# Substitutions in a nanobody designed against a GIY-YIG nuclease family protein

## The starting design

The starting design was a 124-residue nanobody (VHH) modelled against a GIY-YIG nuclease family protein, or possibly one domain of it. All structures and effects on binding described here were computed, not measured. Numbering is sequential along each chain and follows no antibody scheme.

Target sequence: MAFYLVRARPRRELVAELSHRLEQGEFHQLRPFGHALTHSLQEARWDSAAREAVWEEEDYCTPPLAQERAAVLDRYFENLRVERVREGEGWQQIASLPSLWEPATNPDGEGARP

Starting nanobody sequence: DVQLVESGGGLVQPGGSLRLSCAYSGSISSDNPMDWYRQAPGKERELVAGIEPSARTYADSTNYADSVKGRFTISRDSAKNTVYLQMNSLKPEDTAVYYCNADLWIRNAVRFYWGQGTQVTVSS

In silico complex, binder last:
Amino acid sequence: MAFYLVRARPRRELVAELSHRLEQGEFHQLRPFGHALTHSLQEARWDSAAREAVWEEEDYCTPPLAQERAAVLDRYFENLRVERVREGEGWQQIASLPSLWEPATNPDGEGARP
Amino acid sequence: DVQLVESGGGLVQPGGSLRLSCAYSGSISSDNPMDWYRQAPGKERELVAGIEPSARTYADSTNYADSVKGRFTISRDSAKNTVYLQMNSLKPEDTAVYYCNADLWIRNAVRFYWGQGTQVTVSS
Repeated sequence: MAFYLVRARPRRELVAELSHRLEQGEFHQLRPFGHALTHSLQEARWDSAAREAVWEEEDYCTPPLAQERAAVLDRYFENLRVERVREGEGWQQIASLPSLWEPATNPDGEGARP
Repeated sequence: DVQLVESGGGLVQPGGSLRLSCAYSGSISSDNPMDWYRQAPGKERELVAGIEPSARTYADSTNYADSVKGRFTISRDSAKNTVYLQMNSLKPEDTAVYYCNADLWIRNAVRFYWGQGTQVTVSS
């Protein structure tokens, strides 16, 4: 089992579709990687200088991420690149980056009307 | 509310020129990266040109798809809240709906906003 820091350019016209499918849990049924992929994509970050999505992915196949690409990632992303990391090291490298996603349930207007 | 409104599309002969405009409003400013995309019938959207601020030069940085380099120019007029795409030496393969897109950072997250699109048709 290996971990990768993944960088890819999102296909902007499909970002809303991907967000919706993640919220519906549609990838959980994809064995064995579906739960790991869902977690990684939900926690994906945005590198504004490179204008790329970035996340750490747990790998379940050979070559790395082959099943994840075929089932999900190649539809939603371009120019996907990976760098092997130890578990958690990728998340540490990108911890300061903003989220790819808007927080789903946070009350953004706290301090507004009663 | 964010709004992006494209205009300036139309029918033009090969070799002709058009200038597209993208008027933006709401939380979008000259600090936000903006791009032009296009989508031909039956094809996926593709990036055409981008413009983003550069702190290093105090001027916008631009980039272009290889297929349009030297023919298309992206620019921004911050006083008018408008991004332009000047398209010269138009070819039939430039026929597409052209969309502007903006990156907006809100509460430590990114959102992507699209305009409605404007049709460009290049034919004799």

The nanobody sat across target Arg12, in a helix, and Arg51, in a strand. Its Asp35 (CDR1) and Asp103 (CDR3) each formed salt bridges with both arginines. CDR3 also ran along a target loop, making backbone hydrogen bonds with Ser99, and covered target Trp46. From the framework, Glu44 paired with target Arg11, Arg45 lay against target Glu13, and Trp114 rested on target Arg12 and Glu13.

Each trial altered the incumbent, the best design up to that point, and was compared with it. Substitutions always refer to the nanobody.

## Trial 1: p.Pro33Asp and p.Arg111Tyr

Pro33 in CDR1 had rested against target Arg51, and Arg111 in CDR3 had formed a salt bridge with target Glu102. The variant ranked lower and could not be placed reliably. Tyrosine cannot supply the charge for that bridge, and removing proline may have loosened CDR1, so either change could have been responsible.

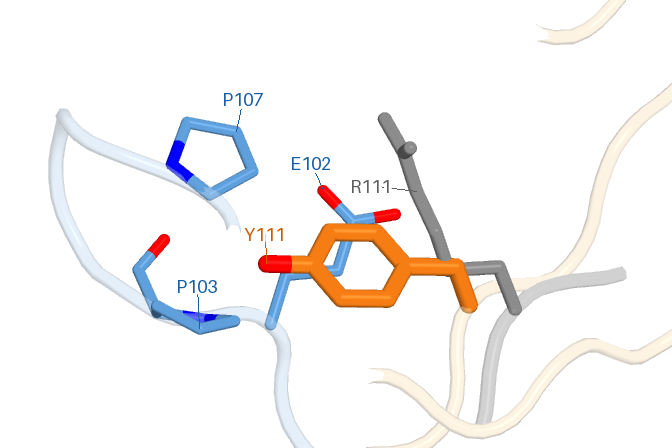
The p.Arg111Tyr substitution beside target Glu102, Pro103 and Pro107, with the old side chain gray, the new one orange and target residues blue. In every panel, a dashed line is a polar contact in that particular model; some don't hold up in repeat predictions, and the text doesn't count them.

## Trial 2: p.Arg107Tyr and p.Arg111Lys

Within CDR3, Arg107 had only grazed target Pro103, while Arg111 paired with target Glu102. The ranking was essentially unchanged, and the incumbent stayed. Lys111 preserved the salt bridge, suggesting that either basic side chain could serve. Tyr107 found no lasting contact, and the nanobody's Asn108 lost its packing against target Pro98.

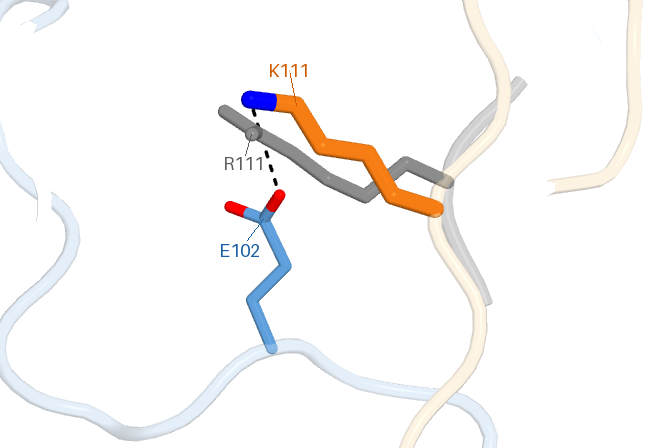
The p.Arg111Lys substitution beside target Glu102.

## Trial 3: p.Asp35Glu and p.Asn108Glu

Asp35 had bridged target Arg12 and Arg51. Asn108 in CDR3 had touched target Pro98 and hydrogen-bonded, backbone to backbone, with target Ser99. Together the substitutions were predicted to diminish binding, and no dependable pose emerged. The longer acid at 35 may have overshot the arginines, or a charge at 108 may have suited the proline contact poorly.

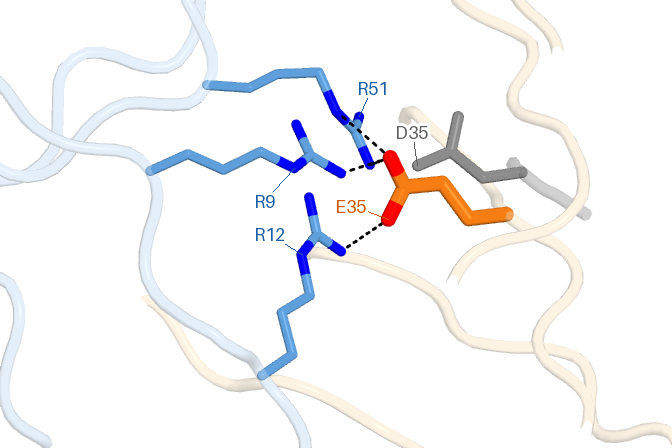
The p.Asp35Glu substitution with target Arg9, Arg12 and Arg51.

## Trial 4: p.Phe112Tyr

Phe112 in CDR3 had nestled among target Arg12, Val15 and Trp46. The tyrosine variant was inferior by the score, and its placement was uncertain. Since only a hydroxyl was added, this largely nonpolar site probably lacked the room or a hydrogen-bonding partner for it.

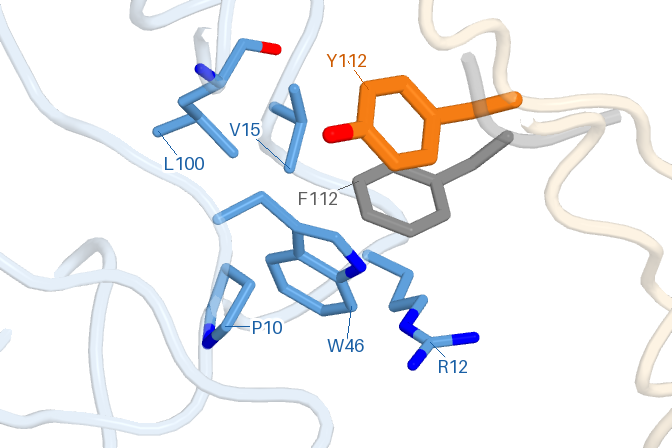
The p.Phe112Tyr variant laid onto the incumbent's pose, with target Arg12, Val15 and Trp46.

## Trial 5: p.Asn108Glu and p.Arg111Asn

Asn108 had lain along target Pro98 and Ser99, and Arg111 had reached target Glu102. This pair was predicted to be damaging and left the interface unresolved. Adding an acid while removing a base made CDR3 more negative near a target glutamate, a plausible cost that could not be assigned to either substitution alone.

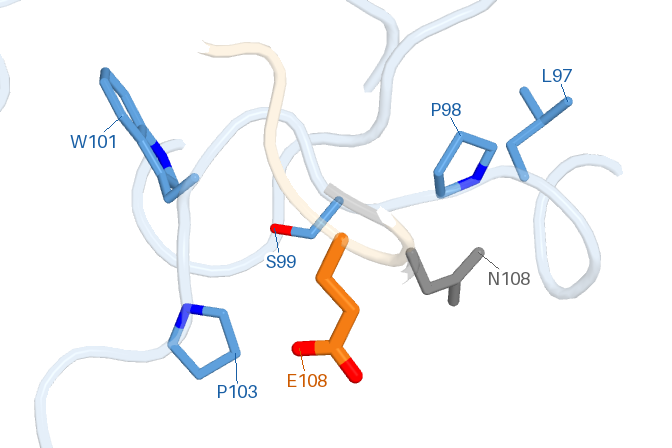
The p.Asn108Glu substitution overlaid on the incumbent's pose, near target Leu97, Pro98 and Ser99.

## Trial 6: p.Glu52Asp and p.Asp103Glu

Glu52 in CDR2 had made only glancing contact with target Arg51, whereas Asp103 had formed salt bridges with target Arg12 and Arg51. The variant ranked higher and became the incumbent, carrying both substitutions forward.

The pose shifted. Glu103 retained its salt bridges and now also leaned on target Trp46 and hydrogen-bonded to it, while Asp52 merely brushed target Ser48 and Arg51. Elsewhere, framework Tyr37 gained a hydrogen bond to target Arg12, and CDR3 Arg107 settled against target Pro103. The extra methylene at 103 plausibly let one acid engage both the arginines and the indole, although the two substitutions were not tested separately.

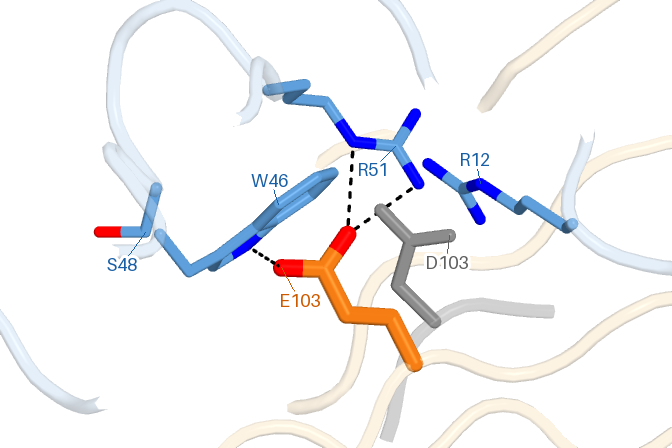
The p.Asp103Glu substitution with target Arg12, Trp46, Ser48 and Arg51.

## Trial 7: p.Asn108Trp

Asn108 had adjoined target Pro98, with its backbone bonded to target Ser99. With tryptophan there, the nanobody was predicted to bind worse, and no trustworthy pose was obtained. Asparagine readily adopts turn conformations, so its replacement may have disturbed the loop shape behind that backbone bond.

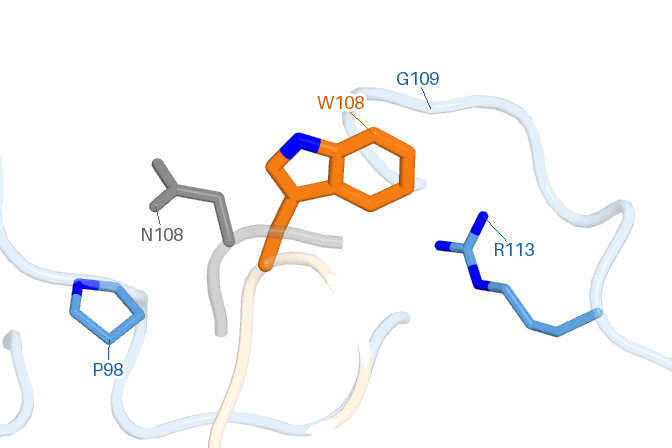
The p.Asn108Trp substitution near target Pro98, Gly109 and Arg113.

## Trial 8: p.Glu103Met

Glu103 had engaged target Arg12, Arg51 and Trp46. Methionine was predicted to diminish binding sharply, leaving the complex poorly defined. It has a similar length but no charge, so this single substitution suggested that the carboxylate was essential and that filling the space was insufficient.

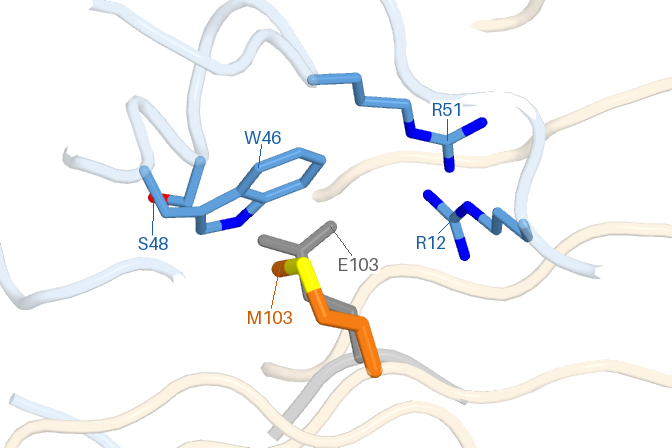
The p.Glu103Met substitution with target Arg12, Trp46, Ser48 and Arg51.

## Trial 9: p.Asp35Gly and p.Arg111Ser

Asp35 had paired with target Arg12 and Arg51, and Arg111 with target Glu102. The variant ranked far lower and lacked a credible pose. Small neutral residues could sustain none of these salt bridges, which probably explained the drop without showing which position mattered more.

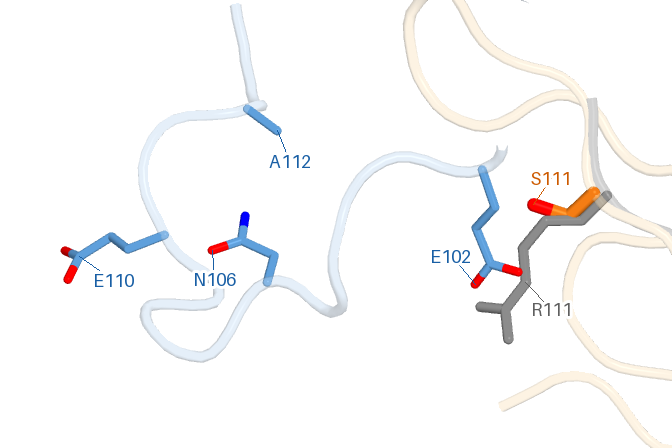
The p.Arg111Ser substitution near target Glu102, Asn106 and Glu110.

## Trial 10: p.Arg111Gln and p.Tyr113Asn

Arg111 had been salt-bridged to target Glu102, while Tyr113, also in CDR3, had no persistent target contact. The result was markedly inferior by the score, with no reliable placement. Glutamine kept some reach but lost the charge, and removing the tyrosine ring may have weakened support for the base of CDR3.

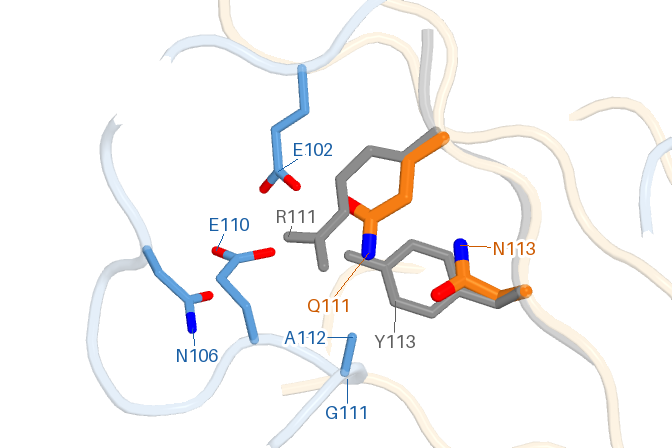
The p.Arg111Gln and p.Tyr113Asn variant laid onto the incumbent's pose, near target Glu102, Asn106 and Glu110.

## Trial 11: p.Asn108Thr and p.Arg111Phe

Asn108 had contacted target Pro98 and Ser99, and Arg111 had met target Glu102. The combination was predicted to be severely damaging, and its pose remained in doubt. Branched threonine may have strained the turn, while phenylalanine offered no charge to the glutamate. Their effects could not be separated.

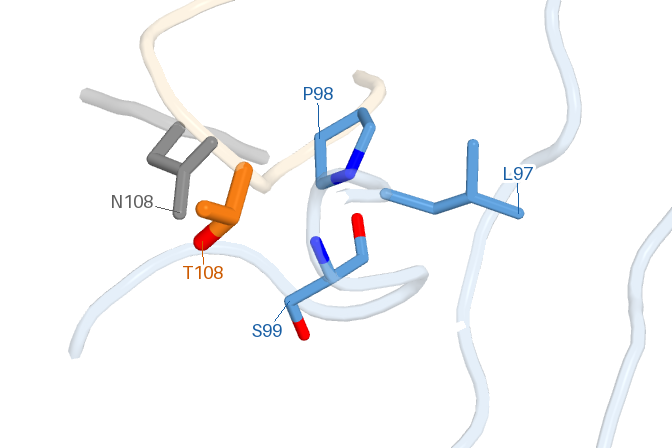
The p.Asn108Thr substitution overlaid on the incumbent's pose, with target Leu97, Pro98 and Ser99.

## Trial 12: p.Met34Val

Met34 in CDR1 had made no sustained contact with the target. Valine was predicted to be tolerated but brought no gain, so it was not adopted. It likewise stayed clear of the target, which probably explained the neutral result. The nanobody's Arg107 lost its contact with target Pro103 at no evident cost.

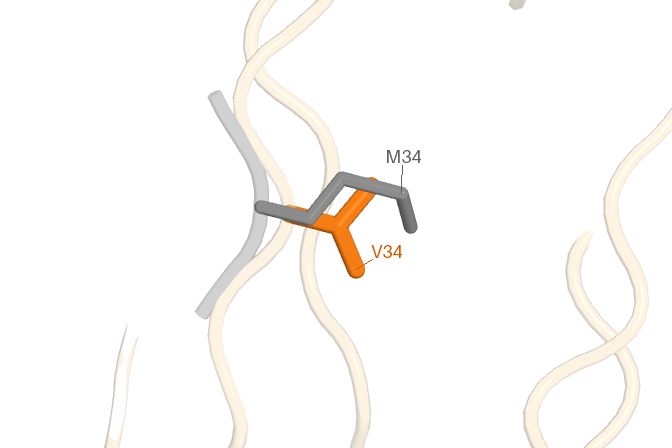
The p.Met34Val substitution, with no target residue close enough to be drawn.

## Trial 13: p.Pro33Trp and p.Asn101Trp

In the incumbent, Pro33 had only skimmed target Arg51, and Asn101 in CDR3 had hydrogen-bonded to target Arg12. The double tryptophan variant was predicted to bind much worse and could not be positioned with confidence. Either large ring may have crowded the salt bridges around the arginines, and the amide that had bonded to target Arg12 was gone.

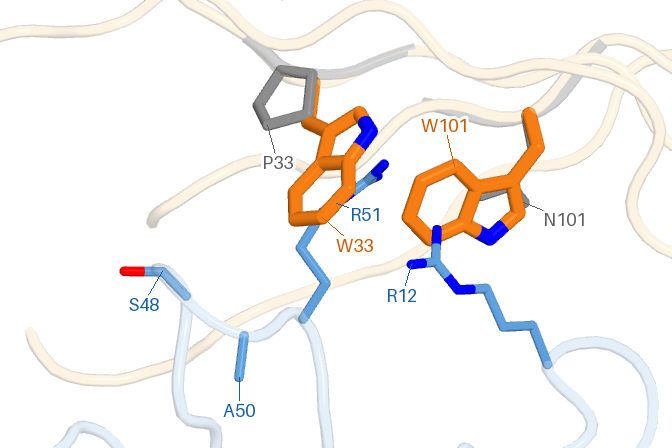
The p.Pro33Trp and p.Asn101Trp variant laid onto the incumbent's pose, with target Arg12, Ser48 and Arg51.

## Trial 14: p.Val110Tyr

Val110 in CDR3 had fitted against target Trp46 and Leu100, its backbone hydrogen-bonded to target Ser99. Tyrosine ranked far lower, with no convincing pose. The ring was probably too large for this hydrophobic niche and may have pushed the paired backbones apart.

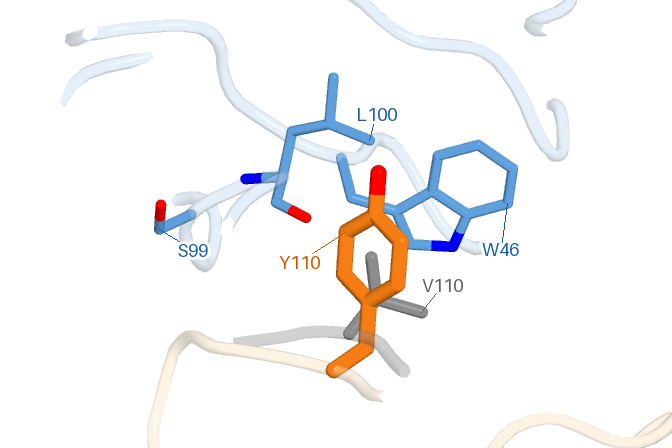
The p.Val110Tyr variant laid onto the incumbent's pose, with target Trp46, Ser99 and Leu100.

## Trial 15: p.Arg107Leu and p.Phe112Gly

Arg107 had rested on target Pro103, and Phe112 on target Arg12, Val15 and Trp46. A large loss of binding was predicted, and the modelled arrangement was unreliable. Glycine would have emptied the aromatic site and made the loop more flexible. This seemed the likelier cause, since Arg107 had been replaced in trial 2 without penalty, but leucine was never tested alone.

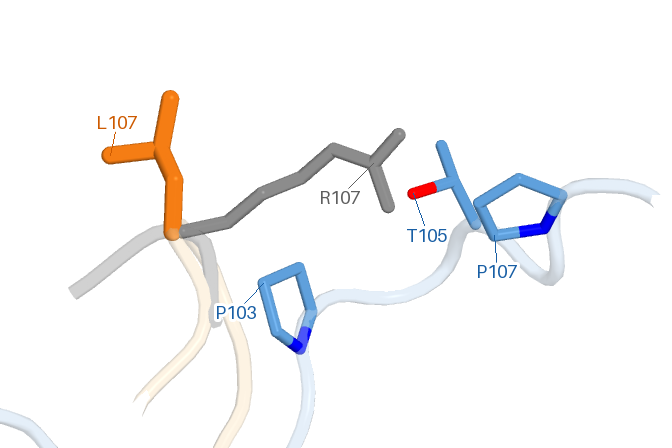
The p.Arg107Leu substitution overlaid on the incumbent's pose, near target Pro103, Thr105 and Pro107.

## Trial 16: p.Trp105Ile

Trp105 in CDR3 had lain against target Ser48. Isoleucine was predicted to boost binding greatly, and the variant became the incumbent. Ile105 contacted target Pro98 instead. A compact aliphatic side chain against a proline ring was plausibly a better match than a bulky indole against a small polar serine, though this exchange alone did not fully explain the size of the gain.

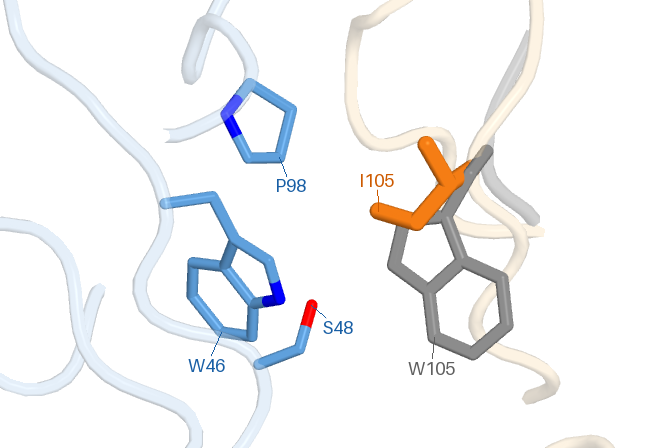
The p.Trp105Ile substitution with target Trp46, Ser48 and Pro98.

## The final design

The best design overall carried p.Glu52Asp, p.Asp103Glu and p.Trp105Ile. It ranked far higher than the starting design, and its interface was predicted with confidence.

Final nanobody sequence: DVQLVESGGGLVQPGGSLRLSCAYSGSISSDNPMDWYRQAPGKERELVAGIDPSARTYADSTNYADSVKGRFTISRDSAKNTVYLQMNSLKPEDTAVYYCNAELIIRNAVRFYWGQGTQVTVSS

In this model, the nanobody's Asp52 rested against target Arg51 and its Ala109 against target Ser99. Its Arg111 still touched target Glu102, but without a salt bridge. Framework Glu44 kept its pairing with target Arg11 while lying close to the like-charged target Glu13.

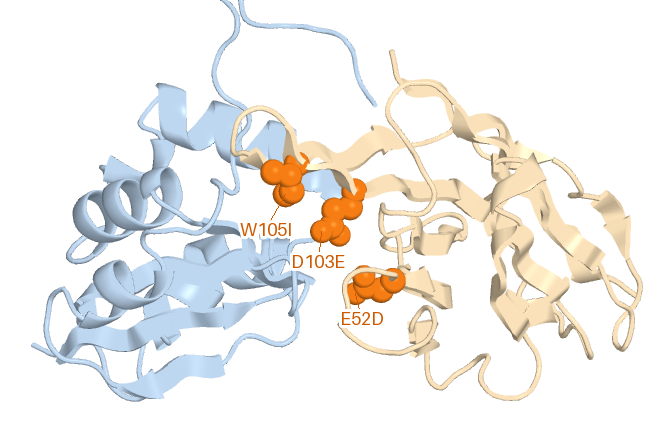
The whole final complex, with the target pale blue, the nanobody pale orange and the side chains that differ from the start shown as orange spheres.

## What the predictions favor

The predictions favored acidic side chains facing target Arg12 and Arg51: aspartate at nanobody position 35 and glutamate at 103, where the longer acid also reached target Trp46. The nanobody's Tyr37 and Asn101 added hydrogen bonds to target Arg12.

Beside this charged centre, the target appeared to prefer closely fitting nonpolar groups, namely the nanobody's Phe112 and Val110 against target Trp46 and its Ile105 against target Pro98. Along the target's Ser99 loop, the predictions favored backbone hydrogen bonds from positions 108 and 110, with asparagine retained at 108. Arginine or lysine suited position 111 near target Glu102, though more tentatively, because that position was never changed alone and its salt bridge was absent from the final model.

The changes most clearly to avoid were removing the charge at 103, adding a hydroxyl at 112, and placing large aromatic side chains at 105, 108 or 110.